Target, a twin-arginine translocation pathway signal protein from an unclassified Roseateles (possibly a single domain of it): MQRRTLMKLGLGSGLLLALAGLGLRGVEPGLQTPADGPVRQSPRSRALMGAIALAVLDSAWPADAAQRSHALQAHLDLVDGAIAGFPPAMQAELGQLLTVLSSAAGRRGLAGLASDWSEAEIPAVQAALQSMRDSRLSLREQAYQALRDLHCAVFFSAPQHWSLMGYPGPHSFE

Starting design, a 65-residue minibinder: MSLIEELKEIAKEIKKELDDDDEELKEEFKEFKKENGIDDDEDEDEVIFGFVESVFLGLHAINKQ

Folding the sequences together gives this model.
Amino acid sequence: MQRRTLMKLGLGSGLLLALAGLGLRGVEPGLQTPADGPVRQSPRSRALMGAIALAVLDSAWPADAAQRSHALQAHLDLVDGAIAGFPPAMQAELGQLLTVLSSAAGRRGLAGLASDWSEAEIPAVQAALQSMRDSRLSLREQAYQALRDLHCAVFFSAPQHWSLMGYPGPHSFE
Amino acid sequence: MSLIEELKEIAKEIKKELDDDDEELKEEFKEFKKENGIDDDEDEDEVIFGFVESVFLGLHAINKQ
């Protein structure tokens, strides 16, 4: 029943289906729920989100490689914090996006990136993001907007980055 | 462009990449066929579209609010 129904629906309809994600079996889920902690990015998600953050916020990162690596890890921890506060429906949508991007099909078909996320050079990730932004496919453009907005919101929520915006920050009340 | 049309465009790209010796993508497609009982006498284009649907259909529009 389910296999035959999947084939019919998969070949002929394009409807939103309960079979969504079956092509992602064996792909690490984009978000994980540890037994004793809140929802967080999987290791593969941290790799792809790190590549995206470096590309989206390119000029905002420290020039020194060691300082940049440290700042990136702190940023990804803040991304985990933001995700933990999302409503469950937003967590599910983001988790699906991250799972797709972790797959070879999603990396190729959604992002347009030939290299693995952990090995891609910054210019290649920037080109992939630009291709998503400029795509006529709303799936690709909307995925780009979601990724860019999340990283920018998290990055500029941190007080140490407010000087890049000329913003005095809440700590000025202290 | 409708969601079905977008999935068809993605399927064209996926078909090209499957032909271009992308080993990770080939393995994901092979696993999809195995898990769904799809044999080699099925129309390849229909199977690729089903694969693309199974990967991408669950994505929702993710908009800035």

The site combined a leucine- and glycine-rich stretch near the target's N-terminus, the helical region from Gln96 to Leu110, and a patch around Leu137 to Leu139. Target Arg25, Arg107 and Arg108 supplied positive charge. The binder met this surface with three helices.

Every structure and binding outcome described here was computed, and none was measured. Each candidate was built on the template, meaning the best design up to that point, and compared with it.

## Candidate 1: Ile14Leu

Binder Ile14, in helix 1, rested against target Ala105. The Ile14Leu mutant was predicted to bind about as avidly as the template, and it was not carried forward. Leucine kept Ala105 and also reached target Arg108 and Gly109, so the two similar hydrophobic side chains appeared to serve equally well.

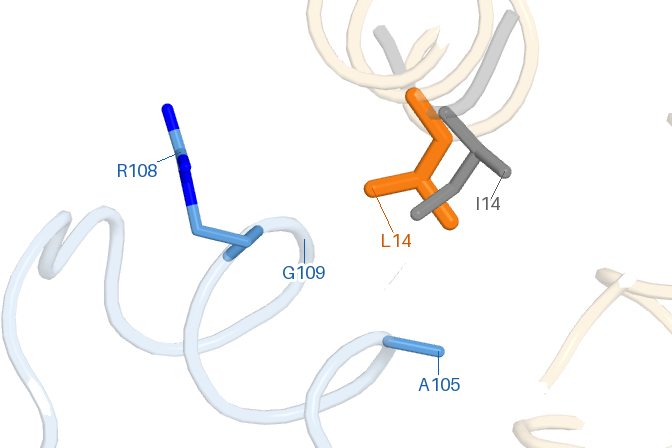
Ile14Leu near target Ala105, Arg108 and Gly109, with the old side chain gray, the new one orange and target residues blue. In every panel, a dashed line is a polar contact in that particular model; the text counts only contacts that most of the models share.

## Candidate 2: Leu25Ala

Binder Leu25, in helix 2, lay against target Ala104 and Ala105. Leu25Ala yielded a binder expected to grip far less firmly than the template. The model could no longer place it reliably, probably because a methyl group was too small to cover the two alanines.

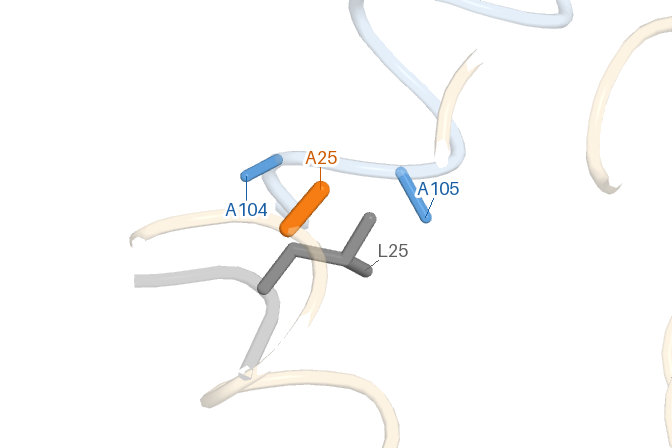
Leu25Ala beside target Ala104 and Ala105.

## Candidate 3: Glu28Asp

Binder Glu28, in helix 2, contacted target Ser103 and Ala104 and hydrogen-bonded to the backbone of Ala104 and Ala105. In predicted binding, the advantage went to the template. Aspartate only grazed Ala104, and salt bridges gained elsewhere did not compensate. With the charge unchanged, the likely problem was a side chain one carbon too short to reach the backbone.

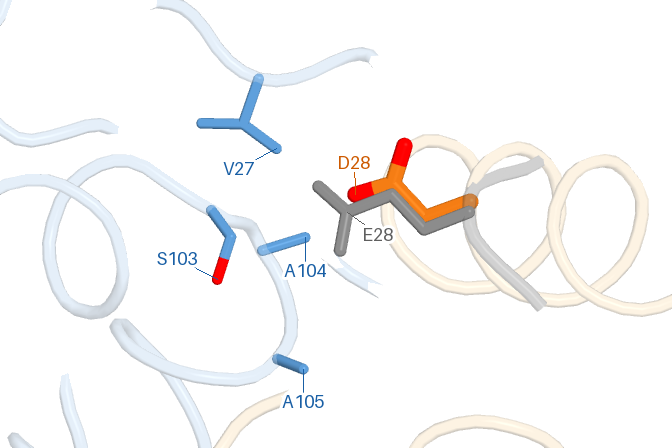
Glu28Asp with target Val27, Ser103, Ala104 and Ala105.

## Candidate 4: Glu6Lys

Binder Glu6, in helix 1, lay against target Leu137 and Ser138, hydrogen-bonding to Ser138 and to the backbone of Ser138 and Leu139. Glu6Lys rendered the binder far less potent in the predictions, with no dependable binding position. Lysine cannot accept hydrogen bonds as a carboxylate does, which probably removed this anchor.

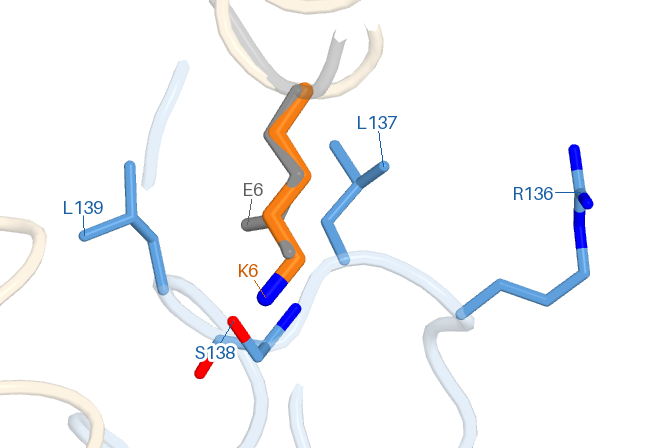
Glu6Lys, laid onto the template's pose, near target Arg136 to Leu139.

## Candidate 5: Leu3Ala

Binder Leu3, in helix 1, only brushed target Leu139. In the Leu3Ala variant, the modelled bond with the target was weaker than in the template. The binder shifted, Ala3 met target Arg136, and binder Glu6 traded its hydrogen bonds with target Ser138 for others with Ser135 and Arg136. The leucine may have helped hold helix 1 in register.

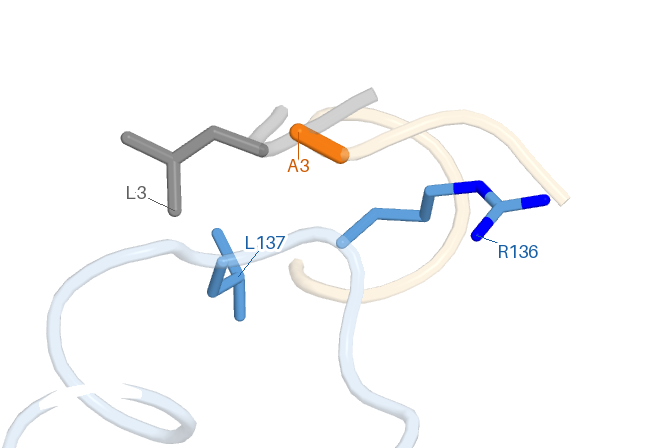
Leu3Ala near target Arg136 and Leu137, with the template laid onto the new pose.

## Candidate 6: Glu9Asp/Glu24Leu/Glu46Asp

Binder Glu9 touched target Leu137, and binder Glu46 had no lasting contact. Binder Glu24, in helix 2, formed salt bridges with target Arg44 and Arg107, touched Ala104 and sat near the like-charged Asp116. For this variant, the interface was predicted to bind far worse, and no convincing complex emerged. Losing the salt bridges may have contributed, but the three effects could not be separated.

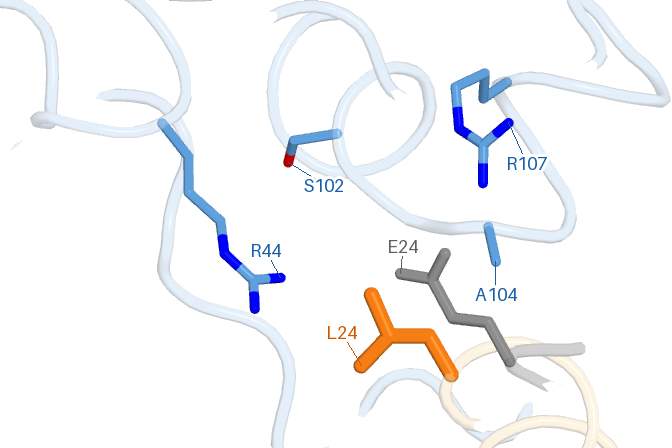
Glu24Leu with target Arg44, Ser102, Ala104 and Arg107.

## Candidate 7: Glu53Val

Binder Glu53, in helix 3, lightly touched target Gly10 and Leu11. The Glu53Val mutant was expected to bind far less avidly than the template. Valine gained a contact with target Leu16, so the contacts did not explain the drop. One possibility was that β-branched valine, a poor helix former, unsettled helix 3.

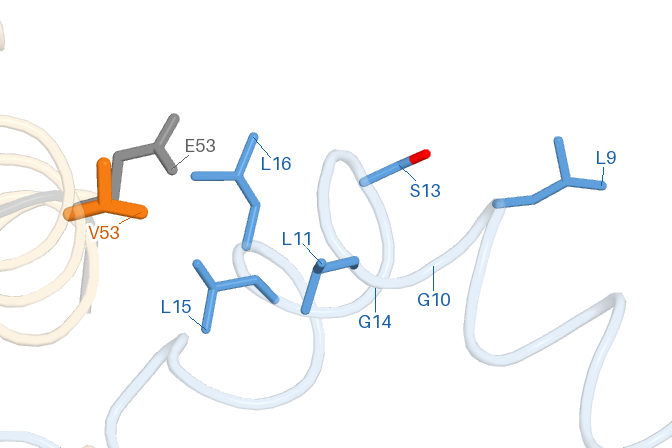
Glu53Val beside the target stretch from Leu9 to Leu16.

## Candidate 8: Glu6Ala/Glu9Lys/Leu25Glu

Binder Glu6 hydrogen-bonded to target Ser138 and Leu139, binder Glu9 touched target Leu137, and binder Leu25 covered target Ala104 and Ala105. The substitutions yielded a binder predicted to grip far less firmly, with its placement left uncertain. Removing the carboxylate at position 6 and putting a charge against the alanines were both plausible causes, consistent with the earlier single substitutions.

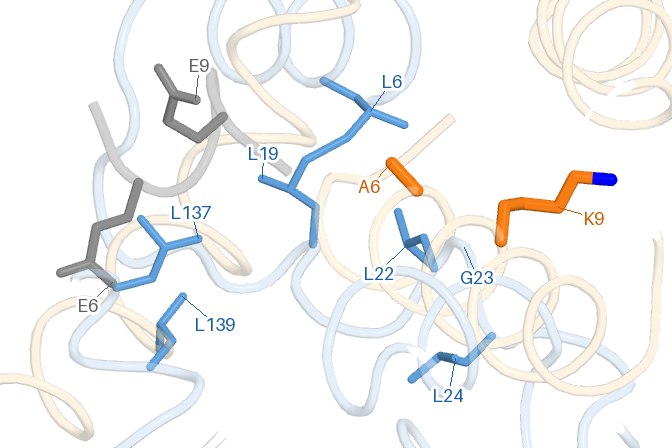
Glu6Ala/Glu9Lys, laid onto the template's pose, with target residues including Leu22, Leu24, Leu137 and Leu139.

## Candidate 9: Glu24Ile

Binder Glu24 paired with target Arg44 and Arg107 and touched Ala104. Against Glu24Ile, the template had the advantage in computed binding. Isoleucine kept only Ala104, and the binder moved, breaking the hydrogen bonds from binder Ser54 to target Gly21 and Gly23. Pairing with the arginines apparently outweighed any repulsion from target Asp116.

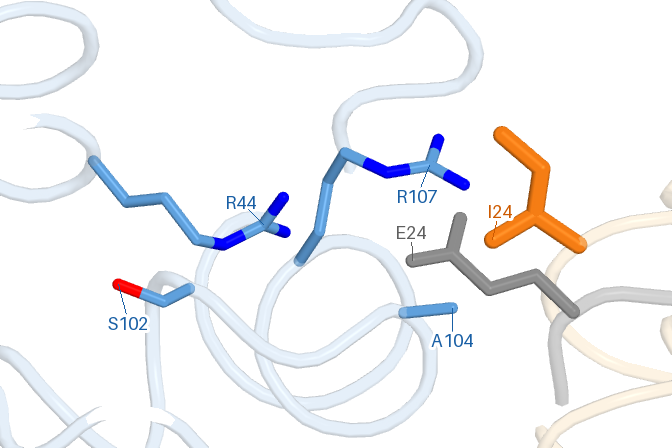
Glu24Ile with target Arg44, Ser102, Ala104 and Arg107.

## Candidate 10: Glu28Ser/Ile38Lys/Ile62Met

Binder Glu28 bonded to the backbone of target Ala104 and Ala105, and binder Ile38, in a loop, touched target Met7. Binder Ile62, in helix 3, skimmed target Glu93, Leu97 and Gln142. The substitutions rendered the binder far less potent in the model, which found no trustworthy arrangement. Serine, like aspartate, was probably too short at position 28, though the other changes may have shared responsibility.

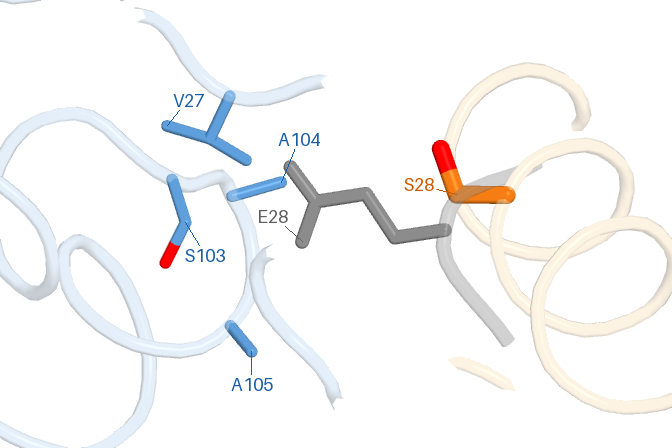
Glu28Ser, laid onto the template's pose, near target Val27, Ser103, Ala104 and Ala105.

## Candidate 11: Val55Gly

Binder Val55, in helix 3, nestled against target Gly23, Leu24 and Ala105. In the Val55Gly variant, the predicted bond was far weaker than in the template. Glycine made only glancing contact with target Arg25 and Val100, and the shifted binder lost Ser54's contacts with target Gly21 to Gly23. The substitution probably both emptied a hydrophobic space and loosened the helix.

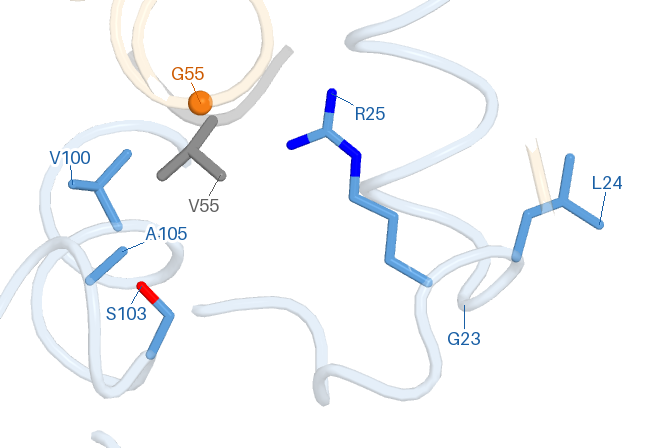
Val55Gly among target Gly23, Leu24, Arg25, Val100, Ser103 and Ala105.

## Candidate 12: Glu31Arg

Binder Glu31, in helix 2, had no consistent contact with the target. For the Glu31Arg variant, the interface was predicted to bind better, and it became the template. Arginine hydrogen-bonded to the backbone of target Arg25 and lay against Gly26. Binder Glu35 also settled against Arg25, and binder Asp22 gained a salt bridge with target Arg107. A long hydrogen-bond donor seemed to suit this exposed loop backbone despite the nearby positive charge.

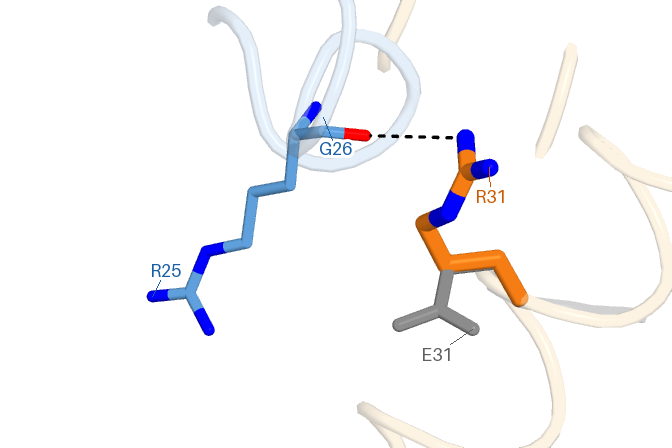
Glu31Arg beside target Arg25 and Gly26.

## Candidate 13: Ile38Leu/Phe51Thr/Leu59Ile

In the new template, binder Ile38 brushed target Met1. In helix 3, Phe51 contacted target Gly23 and Ala105, and Leu59 contacted target Gln96, Leu97, Val100 and Leu110. The mutant was expected to bind less avidly than the template. Leu38 and Ile59 made no stable contacts, Thr51 only grazed Ala105, and the binder shifted, losing Arg31's hydrogen bond. Poorer hydrophobic packing by helix 3 was a likely cause, though no substitution was isolated.

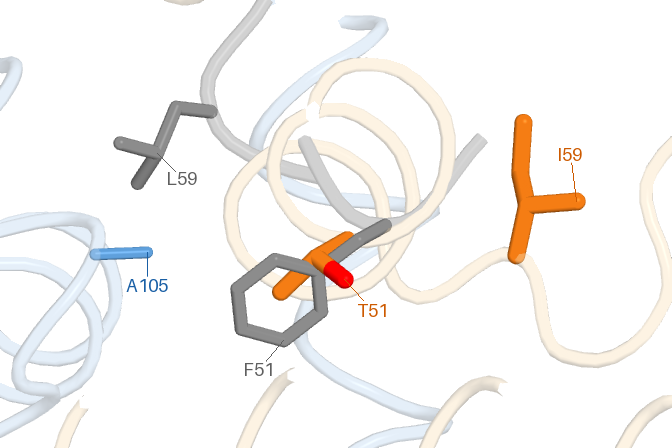
Phe51Thr/Leu59Ile with target Ala105, the template laid onto the new pose.

## Candidate 14: Glu17Trp/Glu53Leu/Gln65Asn

Binder Glu17, in helix 1, formed a salt bridge with target Arg108. Binder Glu53 brushed target Leu11, and the terminal Gln65 had no regular partner. The substitutions yielded a binder predicted to grip about as firmly as the template, which was retained.

In a shifted pose, Trp17 spread over target Arg108, Gly112 and Ala114, while binder Glu24 gained a salt bridge with Arg108 and lost the one with target Arg44. Leu53 and Asn65 just reached target Leu16 and Glu93, respectively. Gains and losses may have cancelled. The tolerance of helix-favoring leucine suggested that position 53 did not strictly need a charge.

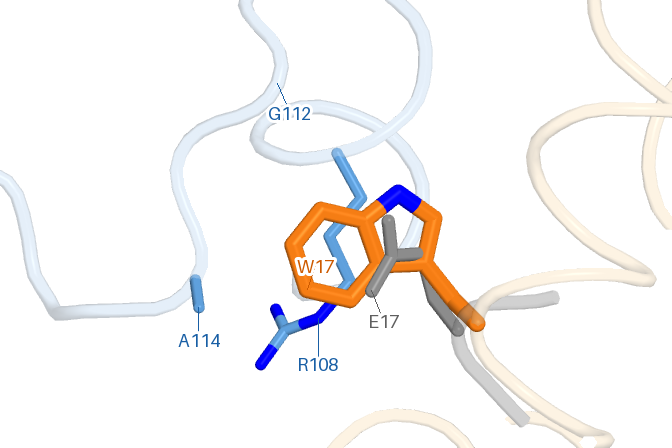
Glu17Trp with target Arg108, Gly112 and Ala114.

## Candidate 15: Glu17Trp/Glu42Asp/Ser54Phe

Binder Glu17 paired with target Arg108, and binder Glu42, in a loop, skimmed target Gln2. Binder Ser54, in helix 3, touched target Leu22 and hydrogen-bonded to the backbone of Gly21 and Gly23. In predicted binding, the template held a large advantage.

Trp17 touched only Arg108, Asp42 lost contact, and Phe54 merely grazed target Leu17 and Ala20. The displaced binder also lost Arg31's hydrogen bond and the contacts of Phe51 and Val55 with target Gly23. Since Trp17 had been tolerated before, the likeliest cause was a bulky ring where serine had fitted close to the target backbone.

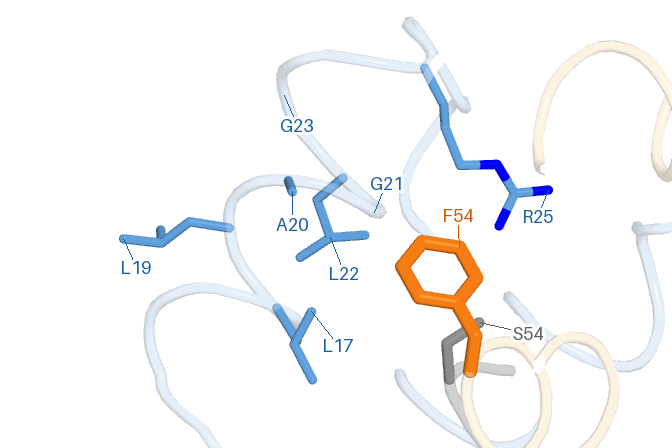
Ser54Phe near target Leu17, Leu19 to Gly23, and Arg25.

## Candidate 16: Leu7Trp/Glu53Ser/Asn63Ser

Binder Leu7, Glu53 and Asn63 made only slight contact with target Leu139, Leu11 and Gln142, respectively. The substitutions rendered the binder far less potent in the predictions, with no well-defined complex. Such light contacts did not explain the result. Tryptophan may have crowded helix 1, or the serines may have weakened helix 3.

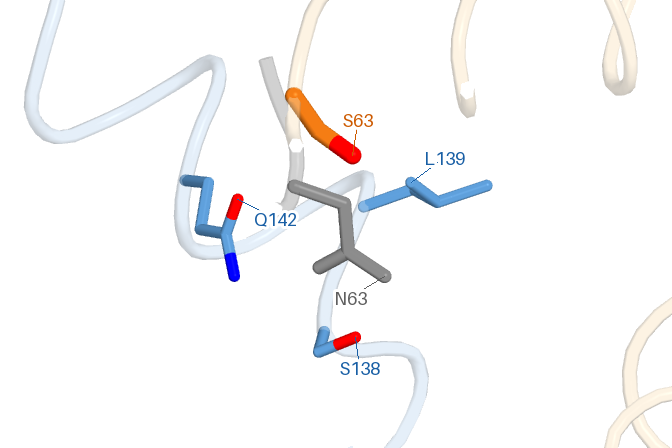
Asn63Ser near target Ser138, Leu139 and Gln142.

## Candidate 17: Ile14Leu/Glu17Trp/Leu57Ile

Binder Ile14 touched target Ala105, binder Glu17 paired with target Arg108, and binder Leu57, in helix 3, lay against target Leu16 and Ala20. In this variant, the computed bond was stronger than in the template, and all three substitutions were kept.

Leu14 contacted Ala105 and Arg108, Trp17 covered target Arg108, Gly112 and Ala114, and Ile57 retained Ala20. As the pose shifted, binder Glu24 and Leu25 also engaged Arg108, and binder Phe32 met target Met7. Enclosing the arginine with both nonpolar and acidic groups may have helped, but no single substitution could be credited.

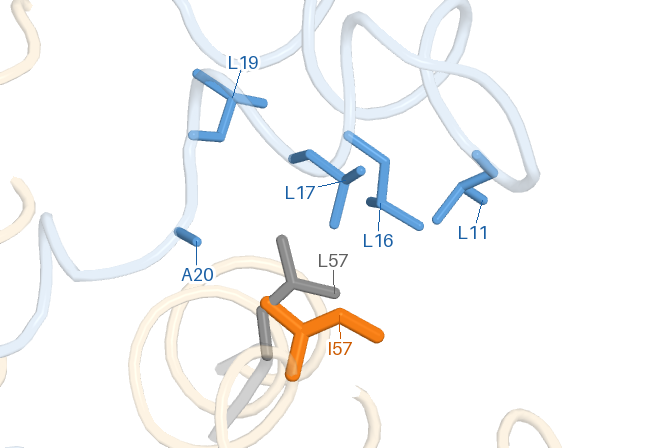
Leu57Ile near target Leu11, Leu16, Leu17, Leu19 and Ala20.

## Final design and target preferences

The best design carried Ile14Leu/Glu17Trp/Glu31Arg/Leu57Ile. It was predicted to bind far better than the starting design, with a confidently modelled interface.

Final sequence: MSLIEELKEIAKELKKWLDDDDEELKEEFKRFKKENGIDDDEDEDEVIFGFVESVFIGLHAINKQ

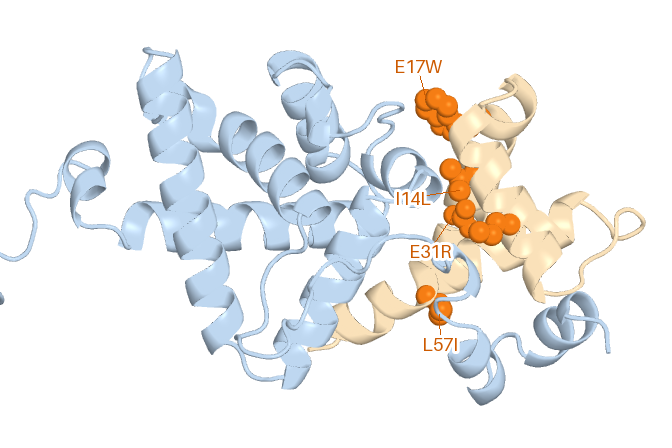
The final complex, with the target pale blue, the binder pale orange and side chains that differ from the start as orange spheres.

The predictions favored a hydrophobic center, with binder Leu25 over target Ala104 and Ala105 and binder Val55 against target Gly23, Leu24 and Ala105. Binder Phe51, Phe56 and Leu59 extended that surface, although none was tested alone.

Around it, they favored side chains that bonded to the target backbone: glutamate at binder positions 6 and 28, arginine at 31 and, on less direct evidence, a small serine at 54. The target's arginines suited an acidic residue at binder position 24. Binder Leu14 and Trp17 against target Arg108 were favored only as a set with Ile57.

The changes to avoid, by these predictions, were shrinking binder Leu3, Leu25 or Val55, shortening Glu28, removing the carboxylate at 6 or 24, placing valine at 53 and probably adding bulk at 54.